Target, a DUF2505 family protein from Labilithrix sp.: MTTFQMKHDIDCTPEKFWELFFDNELQKKIFKDLEFPQWDVLEQKDTDKEIVRIVKAVPKLDAPGPVAKLLGPGFGYTEEGRFDKTSKVYKFVIKPTQLADKLKNEGSVRLEPKGDDKCVRVVDIVAEAKVFGVGGMIEKMTEKSFRDGWAKSAEYFNRVVNAGAPPLHPARS

Starting binder, a nanobody: QVQLVESGGALVQPGGSLRLSCAASGFTFSKIVLRWYRQAPGKEREWVAGMDMLLDVTSYEDSVKGRFTISRDDARNTVYLQMNSLKPEDTAVYYCNVKDGGDYWGQGTQVTVSS

A model of the two together, with the target as the first chain:
Amino acid sequence: MTTFQMKHDIDCTPEKFWELFFDNELQKKIFKDLEFPQWDVLEQKDTDKEIVRIVKAVPKLDAPGPVAKLLGPGFGYTEEGRFDKTSKVYKFVIKPTQLADKLKNEGSVRLEPKGDDKCVRVVDIVAEAKVFGVGGMIEKMTEKSFRDGWAKSAEYFNRVVNAGAPPLHPARS
Amino acid sequence: QVQLVESGGALVQPGGSLRLSCAASGFTFSKIVLRWYRQAPGKEREWVAGMDMLLDVTSYEDSVKGRFTISRDDARNTVYLQMNSLKPEDTAVYYCNVKDGGDYWGQGTQVTVSS
């Protein structure tokens, strides 16, 4: 089991970040540029108290031969996330298509204001792989993948903010 | 050696249309973020519209939404601003802007909407 934290500079307010984070058409464009074969919203419910989103994704797999063989072709996952509108914390669980009973990946996202017009995104992750002989390797690869992917995500958010993009309401998810 | 050159500014009647061009040379065109700004006499420069060329995402200020449209011609490294249903309050110098390691501005093109 490994736990780690990531921090990213975001060039907008916390409120604007969450608006973009739940703009699923924007997220589809981001993941398409990241070369994910699939990123689909299966469900999104937006109530007065929370937003619940379920995403099916297939990442661009970049793993060493032994791990790639173990995961197999077509490896993917679902992300089940919940944003609490009072605490302003997003919590998520990643459920892989293979080895679901052996892999645990979950985390939380919060924003710390940085002046009047910027914030720091703080991401806390728990990753555990109960796979004989290679569990530690999978956990290290998972950490690298999260660190690289979330850093790139921050770059894409800041590009969109710098275009002065108005929010697209998440009316269809 | 980057350069931004706006063109297409003119005098038009209210309700008319006009297309502005921004030729962006010296950039990796498919990867820039390009914005249109305008400045009316005695006012601060204001954002009008923007396009992230990498993600193909456009955005518009509320007062121009539905009337103005950004488009691109990658073969000519040019972004267009199609302005329809023009109003006297659209009168301004229009600038294109690119942020790419630095903050780059064109010299602007004058749009005047008057009867």

The target site comprised two helical stretches, one including Leu26, Lys29 and Asp33, the other running from Tyr156 to Ala163, and the loop that followed. The starting nanobody met it through CDR1, CDR2 and framework Trp47. Numbering is sequential along each chain, and all mutations were in the binder. Every structure and outcome here was computed, with no experimental check.

## Design 1: Val57Tyr/Lys99Leu

Val57 in CDR2 only grazed target Leu26 and Lys29, while Lys99 in CDR3 had no lasting contact. The design was predicted to bind better and became the parent sequence. Tyr57 packed against target Leu26 and Val160, and Leu99 against Asn162. The ring probably bridged the two helical stretches, though either mutation could have supplied the gain.

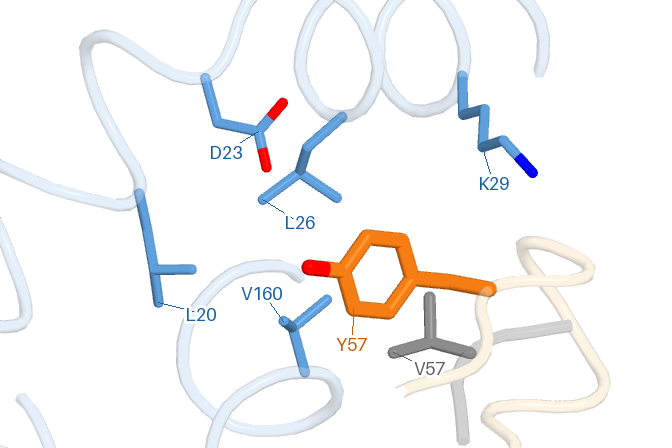
Val57Tyr near target Leu26, Lys29 and Val160, with the old side chain gray, the new one orange and target residues blue. In every panel, a dashed line is a polar contact in that particular model; the text goes by what most predictions agree on, which may be fewer bonds.

## Design 2: Arg35Asn/Met51Leu

Arg35 in CDR1 hydrogen-bonded to the backbone of target Asn162 and lay against Ala163, which CDR2's Met51 just brushed. Predicted affinity was far lower. No reliable binding arrangement emerged, perhaps because asparagine was too short to replace arginine's hydrogen bond.

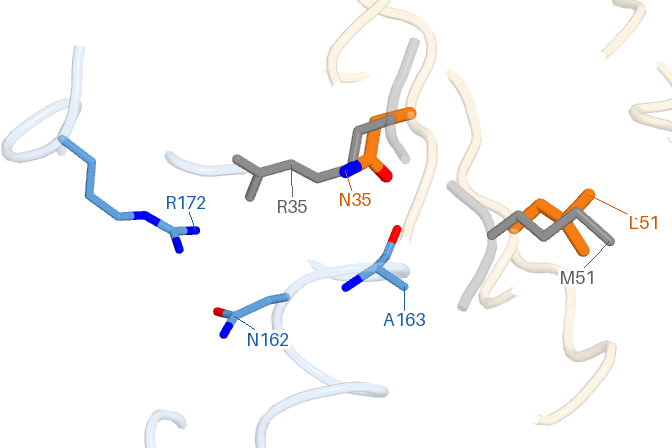
Arg35Asn/Met51Leu beside target Asn162 and Ala163.

## Design 3: Asp56Glu/Tyr57Ile

In CDR2, Asp56 made a backbone hydrogen bond to target Lys29, and Tyr57 covered Leu26 and Val160. This pair was predicted to be very damaging. Glu56 scarcely reached Lys29, Ile57 packed there instead of on the hydrophobic pair, and binder Trp47 lost a hydrogen bond to the target Ala163 backbone. Isoleucine apparently lacked the ring's reach.

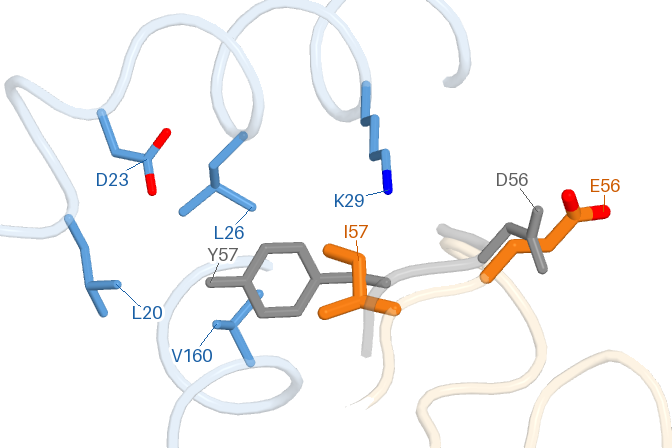
Asp56Glu/Tyr57Ile near target Leu26, Lys29 and Val160.

## Design 4: Asp52Lys/Ser59Trp

Asp52 formed a salt bridge with target Arg159, and Ser59, also in CDR2, hydrogen-bonded to the Ala163 backbone. The design was predicted to bind much worse. The complex could not be modelled with confidence. Lysine would have set two positive charges together, and tryptophan may have added crowding.

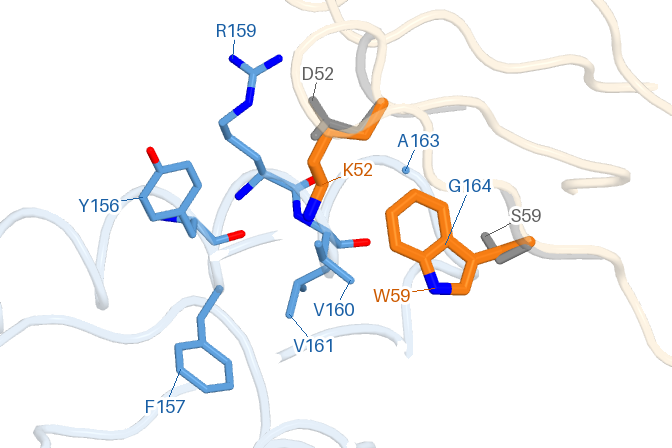
Asp52Lys/Ser59Trp laid onto the parent's pose, near target Arg159 and Ala163.

## Design 5: Leu99Val/Asp103Ser

In CDR3, Leu99 rested on target Asn162 and Asp103 lightly touched Arg172. By the score, the design was inferior. Val99 kept only a faint contact and Ser103 had no steady one, so a shorter side chain or the missing negative charge could have been responsible.

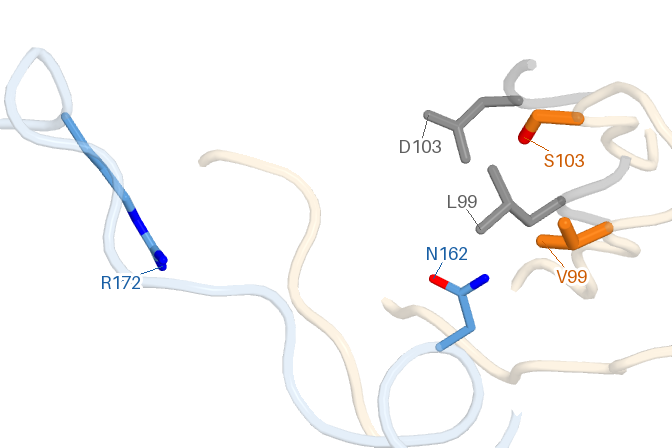
Leu99Val/Asp103Ser beside target Asn162 and Arg172.

## Design 6: Ile32Glu/Gly50Tyr

Ile32 in CDR1 skimmed target Arg159, and Gly50 in CDR2 skimmed Ala163. Predicted affinity dropped sharply. Glu32 stayed marginal, while Tyr50 pressed on target Ala163 and Gly164 and the nanobody shifted. Binder Tyr37 gained contacts with the target loop, but Trp47 lost its hydrogen bond and its packing on Ala165 and Pro166. The added ring probably pushed that loop away from Trp47.

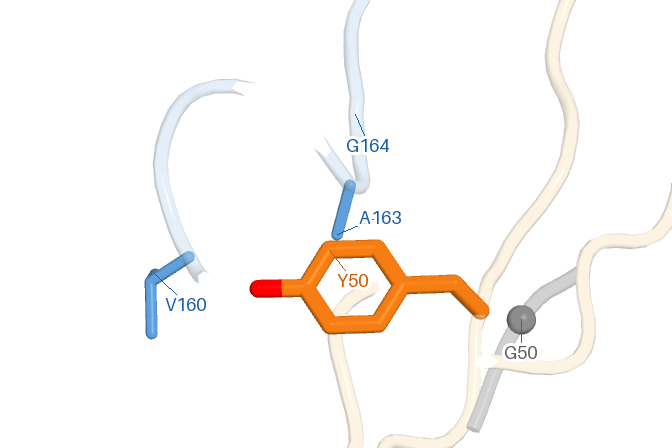
Gly50Tyr beside target Val160, Ala163 and Gly164.

## Design 7: Arg35Gly/Gly50Lys

Arg35 held the target Asn162 backbone, and both it and Gly50 bordered Ala163. The mutations were predicted to be severely damaging. No dependable pose was found. They removed a hydrogen-bond donor and added bulk where space seemed scarce, and either could have mattered.

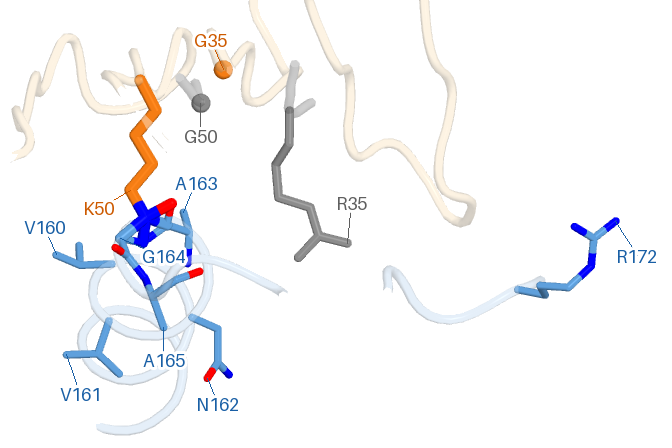
Arg35Gly/Gly50Lys near target Asn162, Ala163 and Gly164.

## Design 8: Val33Gly/Gly50Lys

Binder Val33 in CDR1 packed on target Ala163, which Gly50 hardly touched. The design was predicted to bind worse. Lys50 took over that packing in a shifted pose, and Gly33 merely grazed Arg159. Binder Trp47 lost packing on the loop and Ser59 lost its hydrogen bond. The milder loss than in design 7 suggested that keeping Arg35 helped, or that Gly33 made room for lysine.

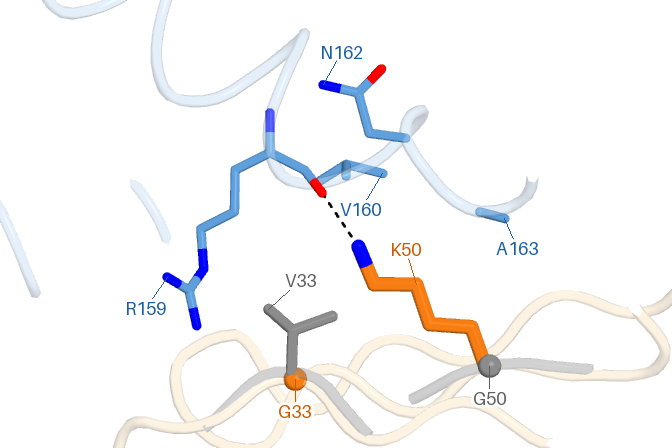
Val33Gly/Gly50Lys near target Arg159 and Ala163, with the old binder laid onto the new pose.

## Design 9: Arg35Gln/Leu99Phe

Both old residues met target Asn162, Arg35 by hydrogen bonding and Leu99 by packing. The result was far inferior by the score. Its placement on the target was uncertain. Glutamine can donate hydrogen bonds but lacks arginine's length and charge, and phenylalanine may have fitted poorly.

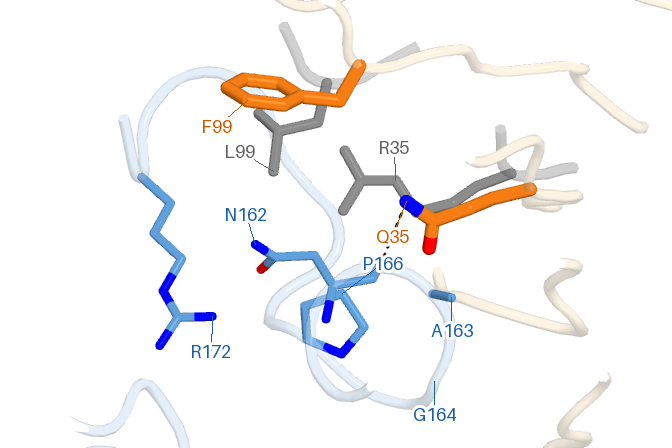
Arg35Gln/Leu99Phe near target Asn162 and Ala163.

## Design 10: Val33Arg/Ser59Glu

Val33 lay against target Ala163, and Ser59 bonded to its backbone. Much weaker binding was predicted. There was no trustworthy pose to inspect. Arg33 might have repelled target Arg159, and a charged Glu59 could not donate a side-chain hydrogen bond to a backbone carbonyl.

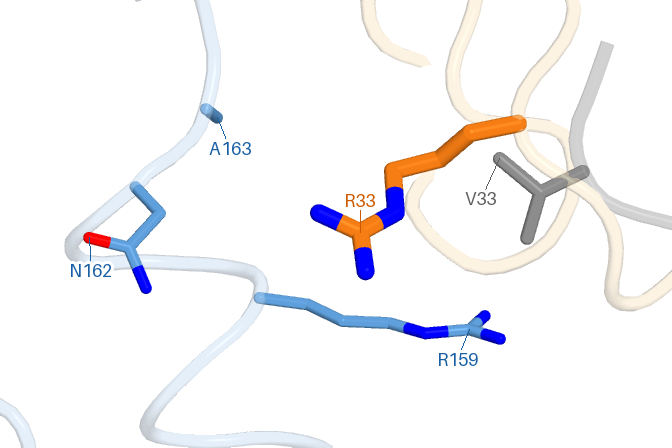
Val33Arg beside target Arg159, Asn162 and Ala163.

## Design 11: Ile32Phe/Tyr57Leu

Ile32 made a glancing contact with target Arg159, while Tyr57 sat on Leu26 and Val160. Predicted affinity was far lower. The binder found no convincing position. As with isoleucine, an aliphatic side chain seemed a poor substitute for tyrosine, although Phe32 may have contributed.

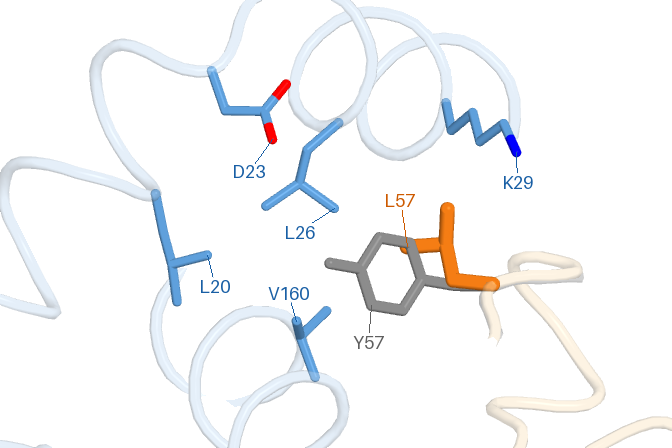
Tyr57Leu near target Leu26 and Val160.

## Design 12: Val33Ile/Asp52Glu

Val33 packed on target Ala163, and Asp52 paired with Arg159. These mutations were predicted to be advantageous, and the design became the parent sequence. Ile33 reached target Arg159 and Asn162 as well as Ala163. Glu52 preserved the salt bridge, while binder Leu54 stopped packing on Arg159. Each mutation added one carbon without changing chemistry, and together they probably improved the fit along the helix.

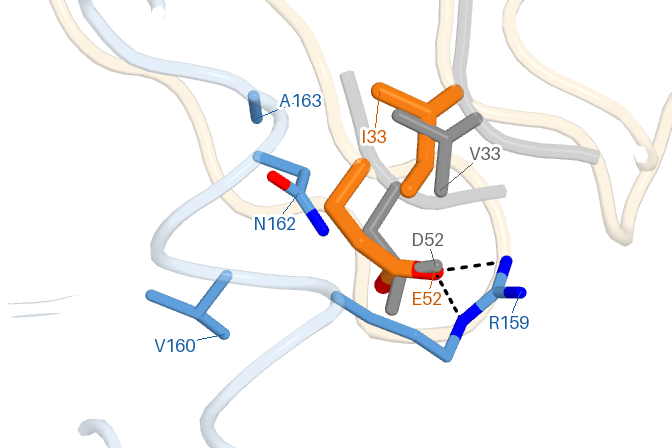
Val33Ile/Asp52Glu beside target Arg159, Asn162 and Ala163.

## Design 13: Ile32Met/Leu54Gly

Ile32 was at the fringe of target Arg159, and Leu54 in CDR2 leaned on target Asp33. The pair was predicted to be tolerated, with little change, and the parent sequence was kept. Met32 remained peripheral, Gly54 nearly lost contact, and binder Ser59's hydrogen bond disappeared. Neither that bond nor the leucine's packing appeared essential.

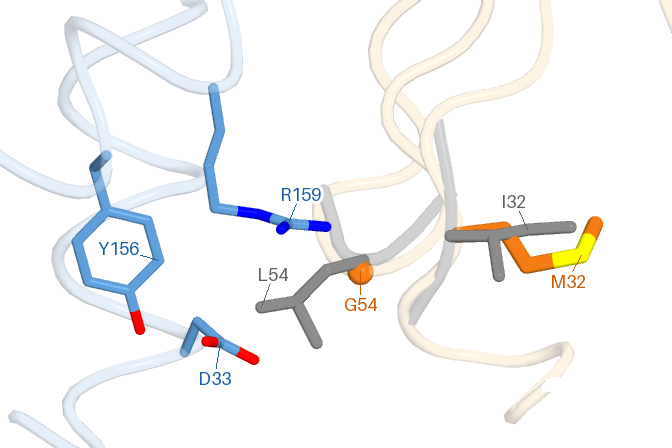
Ile32Met/Leu54Gly near target Asp33 and Arg159.

## Design 14: Ile33Asn/Arg35Thr

Ile33 spanned target Arg159, Asn162 and Ala163, and Arg35 bonded to the Asn162 backbone. The design was predicted to bind far worse. Asn33 packed only on Ala163, Thr35 made no hydrogen bond, and binder Leu99 came off Asn162. A new hydrogen bond from binder Tyr57 to target Asp23 apparently could not offset the loosened hold on the helix end.

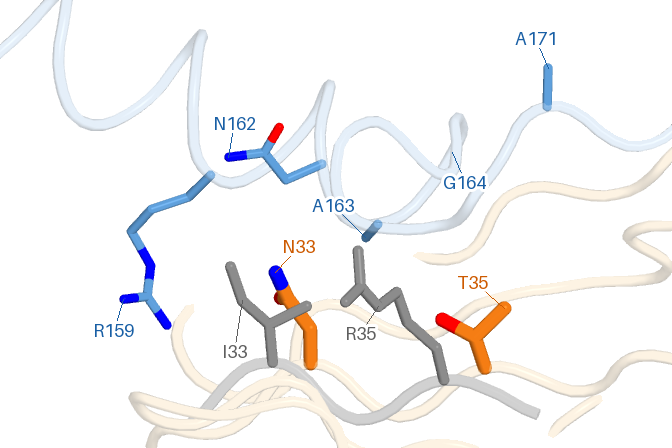
Ile33Asn/Arg35Thr near target Arg159, Asn162 and Ala163.

## Design 15: Lys31Asn/Ser59Arg

Lys31 in CDR1 made a backbone hydrogen bond to target Arg159, and Ser59 bonded to the Ala163 backbone. Predicted affinity was about the same, so the parent sequence stayed. Asn31 kept its bond. Arg59 hydrogen-bonded to the backbone of target Val160 and Val161 and added packing, but it approached target Lys16, where repulsion may have cancelled the benefit.

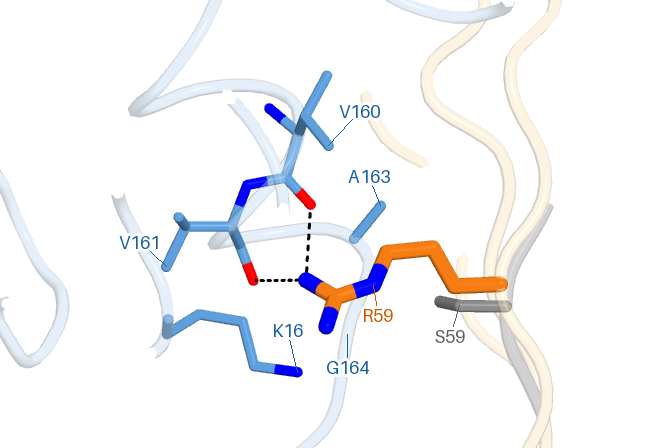
Ser59Arg near target Lys16, Val160 and Val161.

## Design 16: Leu54Phe/Asn97Gly

Leu54 rested on target Asp33, whereas Asn97 in CDR3 had no persistent contact. This design was inferior by the score. Phe54 added packing on target Tyr156, but binder Leu55 left Asp33 and Ser59 lost its hydrogen bond. The ring may have displaced its neighbour, or Gly97, also out of contact, may have loosened CDR3.

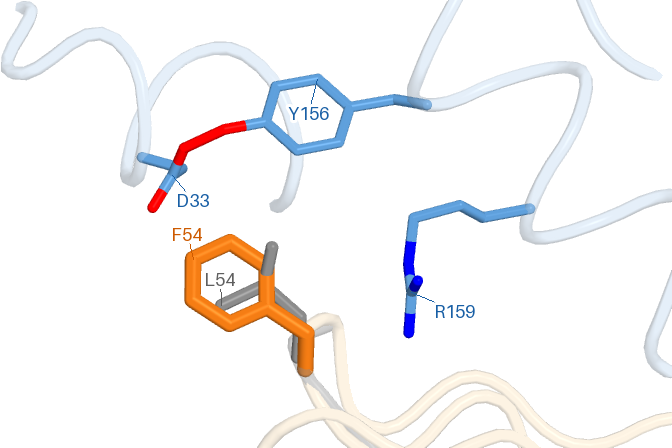
Leu54Phe beside target Asp33, Tyr156 and Arg159.

## What the predictions favored

Design 12 was the best overall. It carried Val33Ile/Asp52Glu/Val57Tyr/Lys99Leu, had a confidently modelled interface, and was predicted to bind far better than the starting nanobody.

Final sequence: QVQLVESGGALVQPGGSLRLSCAASGFTFSKIILRWYRQAPGKEREWVAGMEMLLDYTSYEDSVKGRFTISRDDARNTVYLQMNSLKPEDTAVYYCNVLDGGDYWGQGTQVTVSS

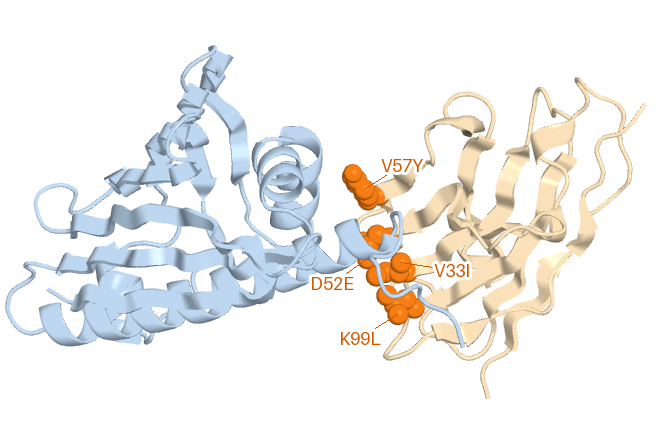
The final complex, with the target pale blue, the binder pale orange and side chains that differ from the start as orange spheres.

Because mutations came in pairs, each positional preference was an inference. The predictions favored a close hold on target Arg159 through Ala163: an acid at binder position 52 for the salt bridge, a branched hydrophobic residue such as isoleucine at 33, arginine at 35 to reach the Asn162 backbone, and leucine at 99 to pack alongside. Tyrosine at 57 suited target Leu26 and Val160, while binder Leu55 and Asp56 held the helix around target Lys29. Glycine at 50 seemed to let Trp47 lie against the target loop.

Binder positions 31, 32, 54 and 59 accepted some substitutions without predicted gain. The changes to avoid, by these predictions, were replacing Arg35, adding bulk at 50, placing positive charge at 33 or 52, and exchanging Tyr57 for an aliphatic side chain.